Q: The target is a PIN domain-containing protein from Archaea: MNTYVIDAYAWVEYFNGSPLGELVQEIVEDSTNIIYTNIVTVAELASSYSRNRLSFEGECKILKTLSRFHYIDENFAFEAGILHAKLRKDRKHIGLADTFVLLTARKHKAKVVTGDEDFRGLKEVIMIK

The starting design is a minibinder of 73 residues: SSSEDLDKAARELIRQYRKARQEQRKFAKEARKNATPDDPEEVEEVMREYDEKLDEILEELEEVEAERRRLRQ

Computed backbone of the complex, before any changes:
């Protein structure tokens, strides 16, 4: 049993059916795995779909089928803000959304699945590209 | 087992949804490239047909998920 956090980049590749999405499919469709999605990733996906003039509601139901949502409470937000400031010393383009995903992985002893270069080199990260 | 059968059913429905959505996106992209589409009412009808297909798949998925939840209790 392995535990993963899937970020917006990886979910997009999965739903698009791209070659990069094949590894994501193997991970999220294996019922022996535990899959988390941070709630901020839902916002990122909804924004991406809206900009492409597509409804996200159906894909969101699939996210709920395949993963467990990790919500952001006040304490998580404080921790993430502190972690973000620390990460920016070496990763000038890392965002708060990336940091929420990483903190989620640390709290669940999980690995992040992503293609976002801001994550490259972190020990908790599986790069799909 | 019935748990494995439900898992397989859910994955198949998800694959069907992803395929239909990818087809819809491709159609919508091609329709937008035309500054004046051949028949705007036809474009809207095709988009509705995809929406209906997607909704049907999601309804089936919800039934599978409801049964999976019952088995976990």
């Amino acid at each position: 049993m392995n535990t993963y956090v899937i970020d917006a980049y990886a979910w997009v590749e999965y739903f698009n059916g791209s070659p990069l999405g094949e590894l994501v499919q193997e991970i999220v469709e294996d019922s022996t795995n535990i899959i988390y999605t941070n709630i901020v990733t839902v916002a990122e996906l909804a924004s991406s779909y809206s900009r492409n003039r597509l409804s996200f509601e159906g894909e969101c139901k699939i996210l709920k089928t395949l993963s467990r949502f990790h919500y952001i409470d006040e304490n998580f937000a404080f921790e993430a803000g502190i972690l973000h400031a620390k990460l920016r010393k070496d990763r000038k383009h890392i965002g708060l959304a990336d940091t929420f995903v990483l903190l989620t992985a640390r709290k669940h002893k999980a690995k992040v699945v992503t293609g976002d270069e801001d994550f490259r080199g972190l020990k908790e990260v599986i790069m799909i590209k | 087992s019935s748990s494995e059968d439900l898992d397989k059913a859910a994955r198949e429905l998800i694959r069907q949804y992803r395929k239909a959505r990818q087809e819809q996106r491709k159609f919508a992209k091609e329709a937008r490239k035309n500054a004046t589409p051949d028949d705007p009412e036809e474009v809207e009808e095709v988009m509705r047909e995809y929406d209906e297909k997607l909704d049907e798949i999601l309804e089936e998925l919800e039934e599978v998920e409801a049964e999976r939840r019952r088995l976990r209790q």

Where do they meet?

A: All the structures and binding outcomes here come from computation, not measurement. The site is mostly helical. On the binder's first helix, Ile14 rests against target Ile62 and Leu66, Tyr17 and Arg21 engage target Glu59, and Arg18, Gln22 and Arg25 hydrogen-bond along target Tyr14 to Asn16. On its second helix, Leu58 and Glu65 meet target Gly58 and Thr65.

Q: What happens with Arg15His and Glu41Gly in the binder?

A: Computed binding goes up, making this candidate the incumbent, the design that further swaps build on. Arg15 had no stable contact, whereas His15 lies against target Glu29 and hydrogen-bonds to it. Binder position 41 stays out of the interface, so histidine is the likelier contributor, though the pairing leaves that unproven.

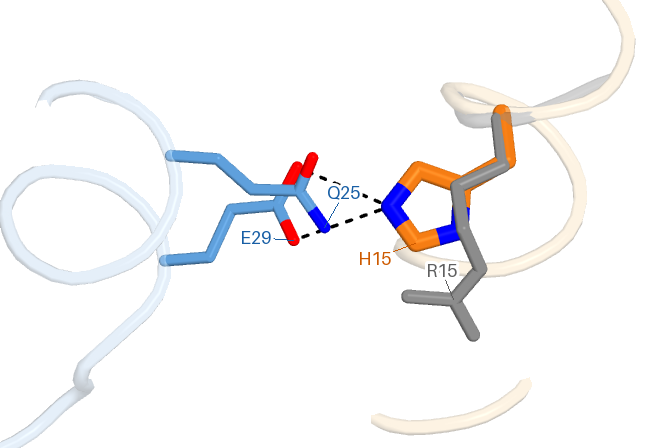
Arg15His beside target Gln25 and Glu29, with the old side chain gray, the new one orange and target residues blue. Dashes in these pictures mark polar contacts in a single prediction; only those that persist from model to model count as bonds in the text.

Q: How about Leu61Ser, on the second helix?

A: It is predicted to be very harmful. Leucine only grazed target Ile62 and Thr65, but serine holds no contact, and binder Arg25 loses its hydrogen bond to target Asn16. Such a large penalty suggests that leucine also supports the binder's own helices.

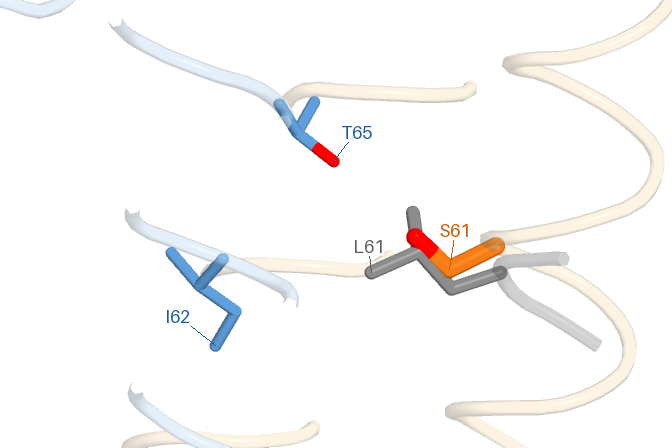
Leu61Ser with target Ile62 and Thr65.

Q: And His15Ile with Arg21Lys?

A: Computed binding goes down sharply. Isoleucine cannot reproduce histidine's hydrogen bond to target Glu29, and Lys21 here loses arginine's salt bridge to target Glu59 and its bond to the Ser55 backbone. Binder Gln22 also lets go of target Phe15 and Asn16. A new salt bridge from binder Arg18 to target Glu29 apparently cannot compensate, and neither swap can be blamed alone.

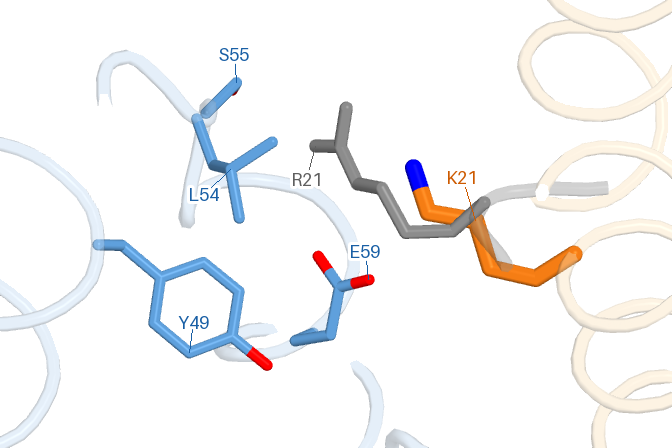
Arg21Lys among target Tyr49, Leu54, Ser55 and Glu59.

Q: What does Tyr17Arg do?

A: The swap is predicted to be harmless but no gain, so the incumbent stays. Tyrosine lay across target Gly58, Glu59 and Ile62, hydrogen-bonding to the glutamate. Arginine keeps the Ile62 contact and forms a salt bridge with Glu59. The binder shifts, and gains at its Arg11 and Arg18 may balance losses at Arg21 and Gln22.

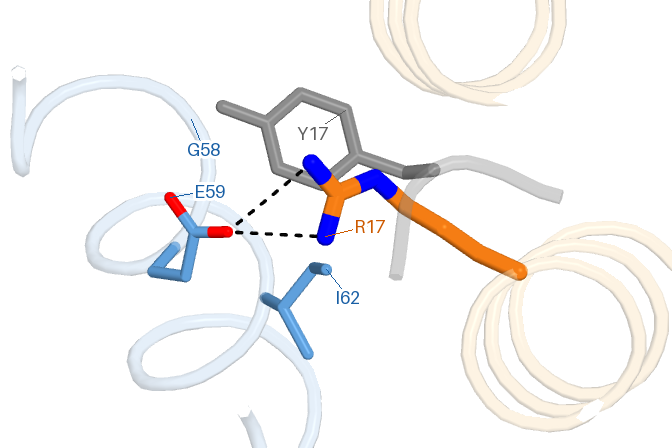
Tyr17Arg with target Gly58, Glu59 and Ile62.

Q: Suppose the candidate carries Tyr17Met and Leu58Met?

A: That pair is predicted to be strongly harmful. Met17 still covers target Gly58 and Ile62 but has no hydroxyl to offer Glu59, while binder Met58 only brushes target Gly58. Losing the polar contact may matter, although the effects of the swaps cannot be separated.

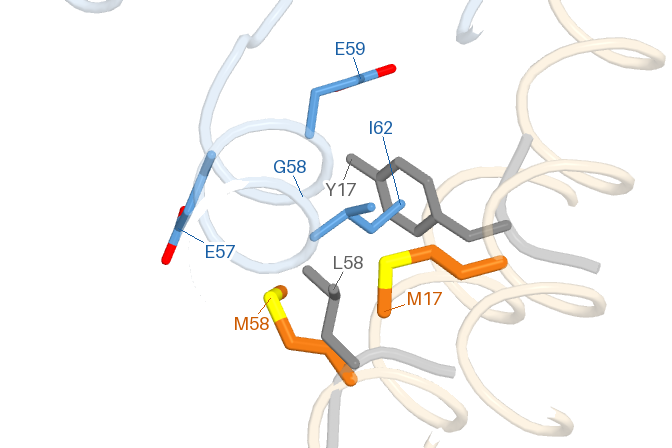
Tyr17Met and Leu58Met opposite target Glu57, Gly58, Glu59 and Ile62.

Q: What about Arg21Gln by itself?

A: Computed binding goes down. Glutamine hydrogen-bonds to target Glu59, but it is neutral and shorter than arginine, and both the salt bridge and the bond to the target's Ser55 backbone disappear. Binder His15 also loses target Glu29. Charge and reach both seem useful at position 21.

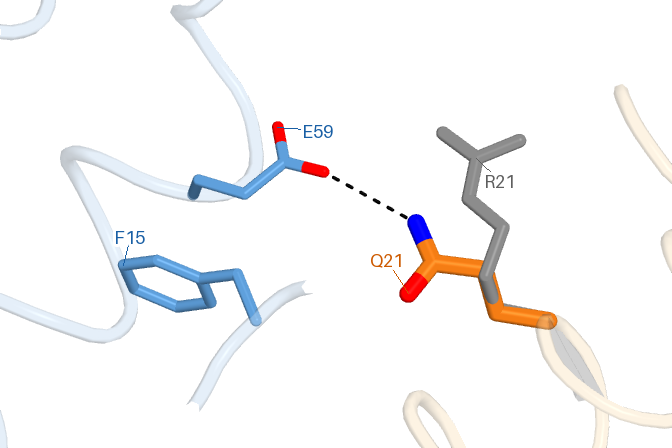
Arg21Gln with target Phe15 and Glu59, the old binder superimposed on the new pose.

Q: How do Arg11Lys and Arg21Lys fare together?

A: Computed binding holds about level, and the incumbent is kept. Lys11 still leans on target Glu29, without arginine's bond to its backbone. This time Lys21 preserves the links to target Ser55 and Glu59. Lysine can therefore serve here, which suggests that the earlier drop involved His15Ile, alone or in combination.

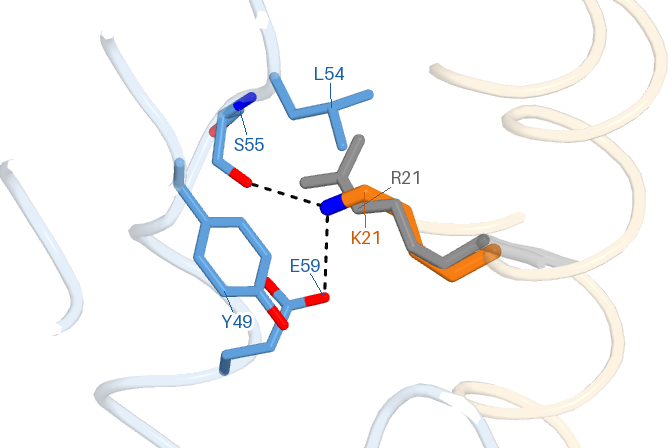
Arg21Lys near target Tyr49, Leu54, Ser55 and Glu59.

Q: And Arg18Tyr with Glu65His?

A: Down goes computed binding, by a wide margin. Arg18 lay against target Tyr14 and bonded to its backbone, while binder Glu65 skimmed target Thr65. The candidate cannot be placed reliably on the target, so contacts cannot explain the loss.

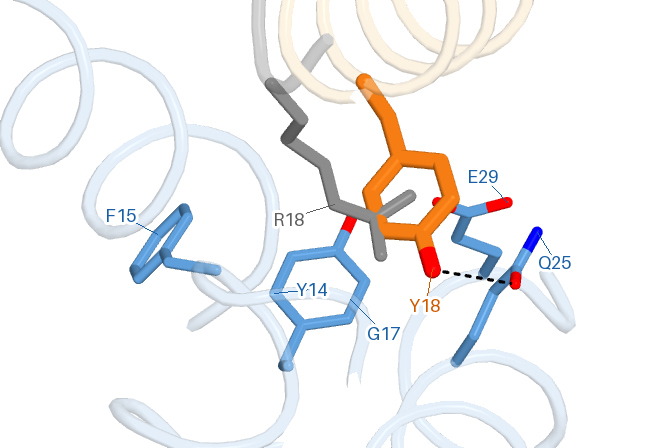
Arg18Tyr with target Tyr14, Phe15, Gly17, Gln25 and Glu29.

Q: What comes of Arg18Leu?

A: It is predicted to be helpful, and this candidate becomes the incumbent. Leucine gives up the backbone hydrogen bond and nestles among target Tyr14, Phe15 and Ile62, a nonpolar patch that plausibly suits it better than a charged side chain. Nearby, binder Tyr17 loses target Glu59 and binder Arg21 its bond to target Ser55, but binder Arg25 picks up both partners.

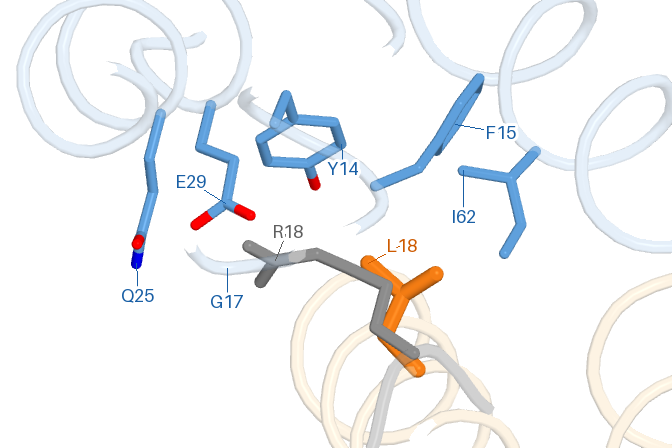
Arg18Leu with target Tyr14, Phe15, Gly17, Gln25, Glu29 and Ile62.

Q: What if Leu18Met comes with Arg21Asp?

A: The combination is predicted to be very harmful. Met18 keeps target Tyr14 and Phe15 but loses Ile62. Asp21 puts a negative charge beside target Glu59, and binder Arg25 loses its bond to target Ser55. Repulsion between the acids is a likely cause, perhaps compounded by the looser nonpolar fit.

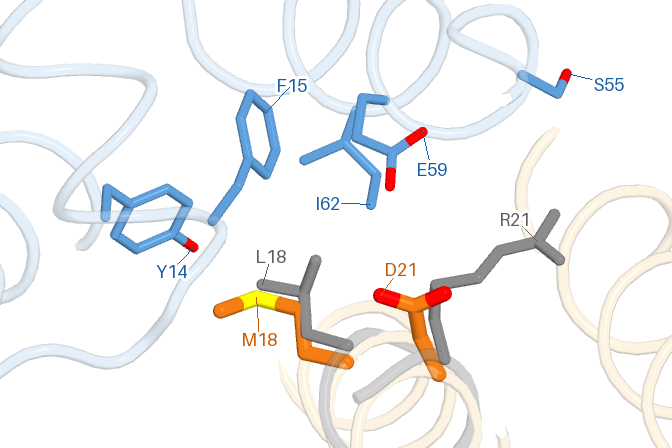
Leu18Met and Arg21Asp with target Tyr14, Phe15, Ser55, Glu59 and Ile62.

Q: How about Arg11Leu plus Gln22Arg?

A: Computed binding goes up, and both swaps pass into the incumbent. Leu11 touches target Glu29 much as arginine did. Where Gln22 bonded to the backbone of target Phe15, Arg22 bonds along the backbone of Tyr14, Phe15 and Asn16 and rests against Asn16. Arginine's broad hydrogen-donating tip suits exposed carbonyls, which may explain the gain, though Leu11 could contribute.

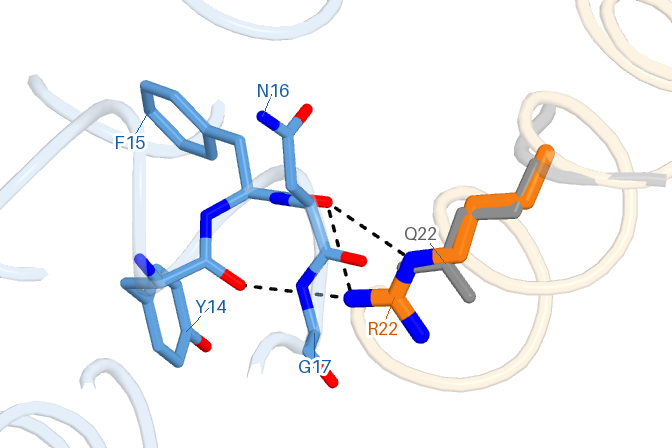
Gln22Arg alongside target Tyr14, Phe15, Asn16 and Gly17.

Q: What do Arg25Thr and Leu58Phe give?

A: Together they are predicted to be harmful. The short threonine scarcely reaches target Leu54 and drops arginine's links to Ser55 and Glu59. Binder Arg21 takes those links over, and Phe58 extends from target Gly58 to Lys61, yet the candidate still falls behind. Either lost reach or added bulk could be responsible.

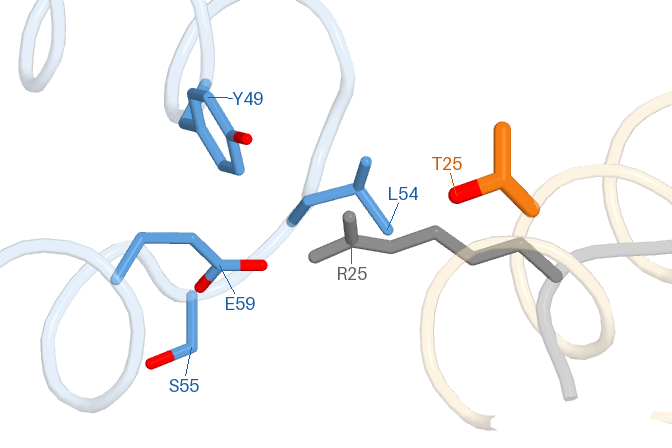
Arg25Thr with target Tyr49, Leu54, Ser55 and Glu59.

Q: And Ala28Arg with Leu58Gly?

A: This candidate takes over as incumbent, since computed binding goes up. Ala28 had no lasting contact, but Arg28 reaches target Leu54 and hydrogen-bonds to the side chain and backbone of Asn52. Binder Gly58 gives up leucine's contact with target Gly58 and just grazes Lys61, while binder Tyr17 regains target Glu59. Extending the interface plausibly helps, but neither swap is seen alone.

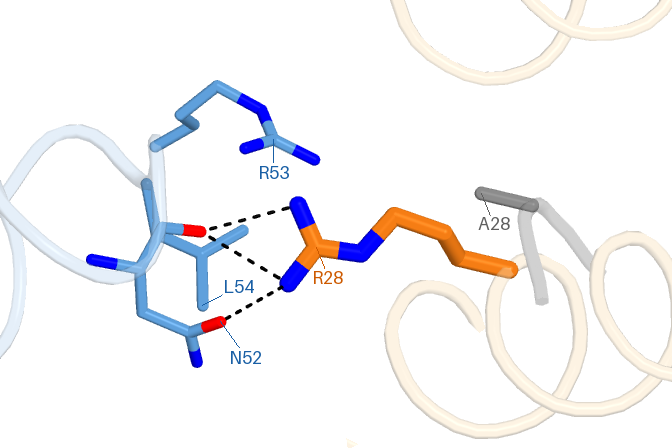
Ala28Arg beside target Asn52, Arg53 and Leu54.

Q: What is the effect of Leu18Pro with Glu62Asp?

A: They send computed binding down. Binder Asp62 keeps glutamate's salt bridge to target Lys61, so suspicion falls on Pro18. It retains target Phe15 and Ile62 but loses Tyr14, and binder Arg22 loses its bonds to the backbone of target Tyr14 and Asn16. Proline also tends to distort helices, which could unsettle its neighbours.

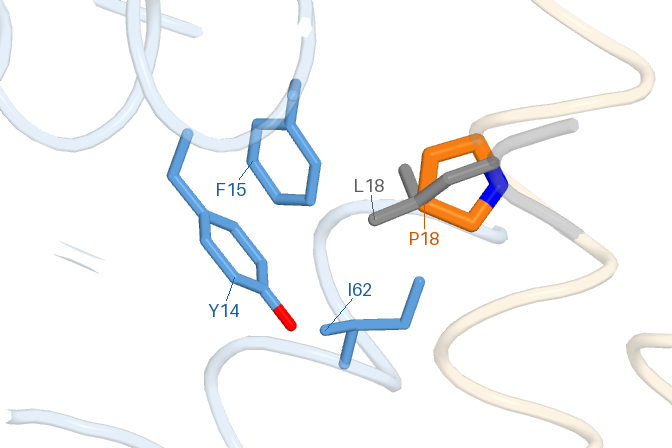
Leu18Pro with target Tyr14, Phe15 and Ile62.

Q: How does a candidate with Glu42Asp and Lys53Leu do?

A: The pair is predicted to be harmless, with no advantage over the incumbent, which stays. Both positions sit on the binder's second helix and make no stable target contact before or after, probably the reason so little changes.

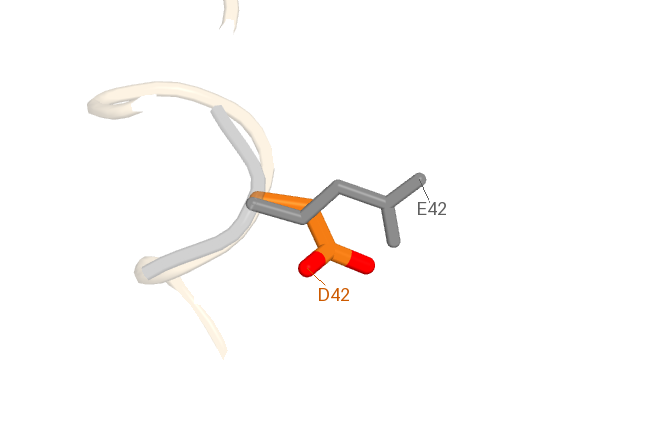
Glu42Asp, with no target residue near enough to draw.

Q: What about Glu59Asp in the binder?

A: Computed binding is essentially unchanged, so the swap is not kept. Glutamate made only glancing contact with target Lys61, and aspartate forms a salt bridge with it. Such a bridge may add little when water competes for both charges.

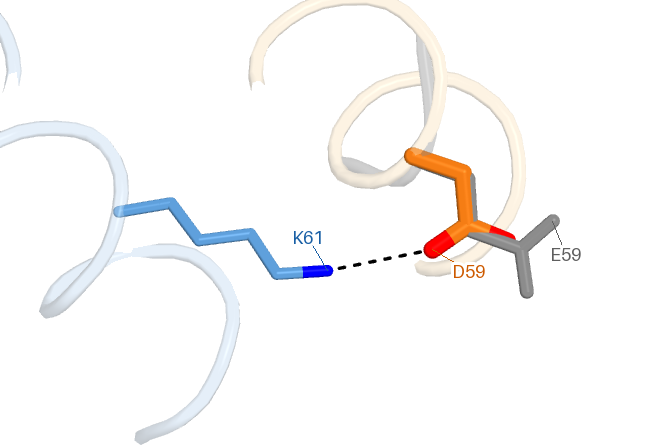
Binder Glu59Asp beside target Lys61.

Q: And Tyr17Ser with Arg25Ile?

A: Computed binding goes down steeply. Tyr17 covered target Gly58, Glu59 and Ile62, while Arg25 bonded to target Asn16 and lay along Leu54. No trustworthy arrangement emerges for this candidate, so its contacts are unknown. Shortening both side chains may simply remove too much of the interface.

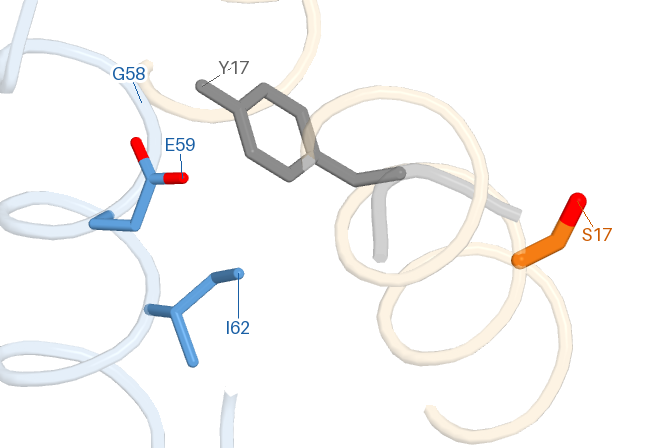
Tyr17Ser with target Gly58, Glu59 and Ile62, the candidate superimposed on the earlier design's pose.

Q: Which design comes out best overall?

A: The one carrying Arg11Leu, Arg15His, Arg18Leu, Gln22Arg, Ala28Arg, Glu41Gly and Leu58Gly: SSSEDLDKAALELIHQYLKARREQRKFRKEARKNATPDDPGEVEEVMREYDEKLDEIGEELEEVEAERRRLRQ

Its predicted binding is far better than the starting design's, and its interface is modelled with confidence.

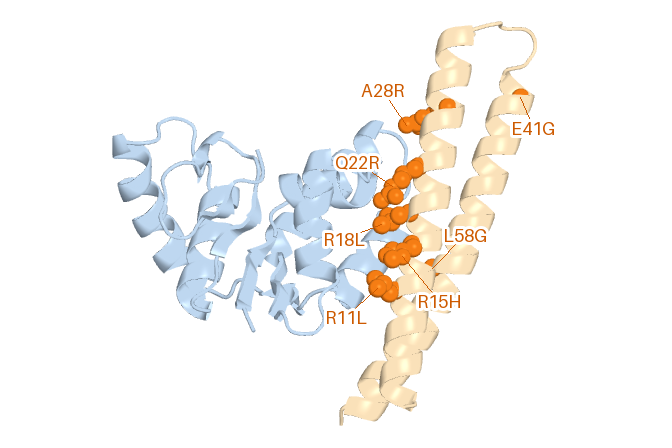
The whole final complex, with the target pale blue, the binder pale orange and side chains that differ from the start as orange spheres.

Q: So what does this target want from a binder?

A: The predictions favor a first helix with a nonpolar centre and long polar side chains beyond it. Binder Ile14 and Leu18 cover target Tyr14, Phe15, Ile62 and Leu66. Position 17 does best with a side chain that reaches both target Ile62 and Glu59, as tyrosine and arginine do, and position 21 with a positive charge for that same glutamate. Binder arginines at 22, 25 and 28 reach target Tyr14 to Asn16, Asn52 and Leu54, often through backbone hydrogen bonds, while binder His15 bonds to target Glu29. On the second helix, the predictions favor keeping Leu61 despite its modest contact, with Glu62 pairing with target Lys61.

They disfavor serine at binder position 61 and glutamine at 21. With less certainty, because the swaps come in pairs, they also argue against an acid at 21, proline or tyrosine at 18, isoleucine at 15, and short side chains at 17 or 25.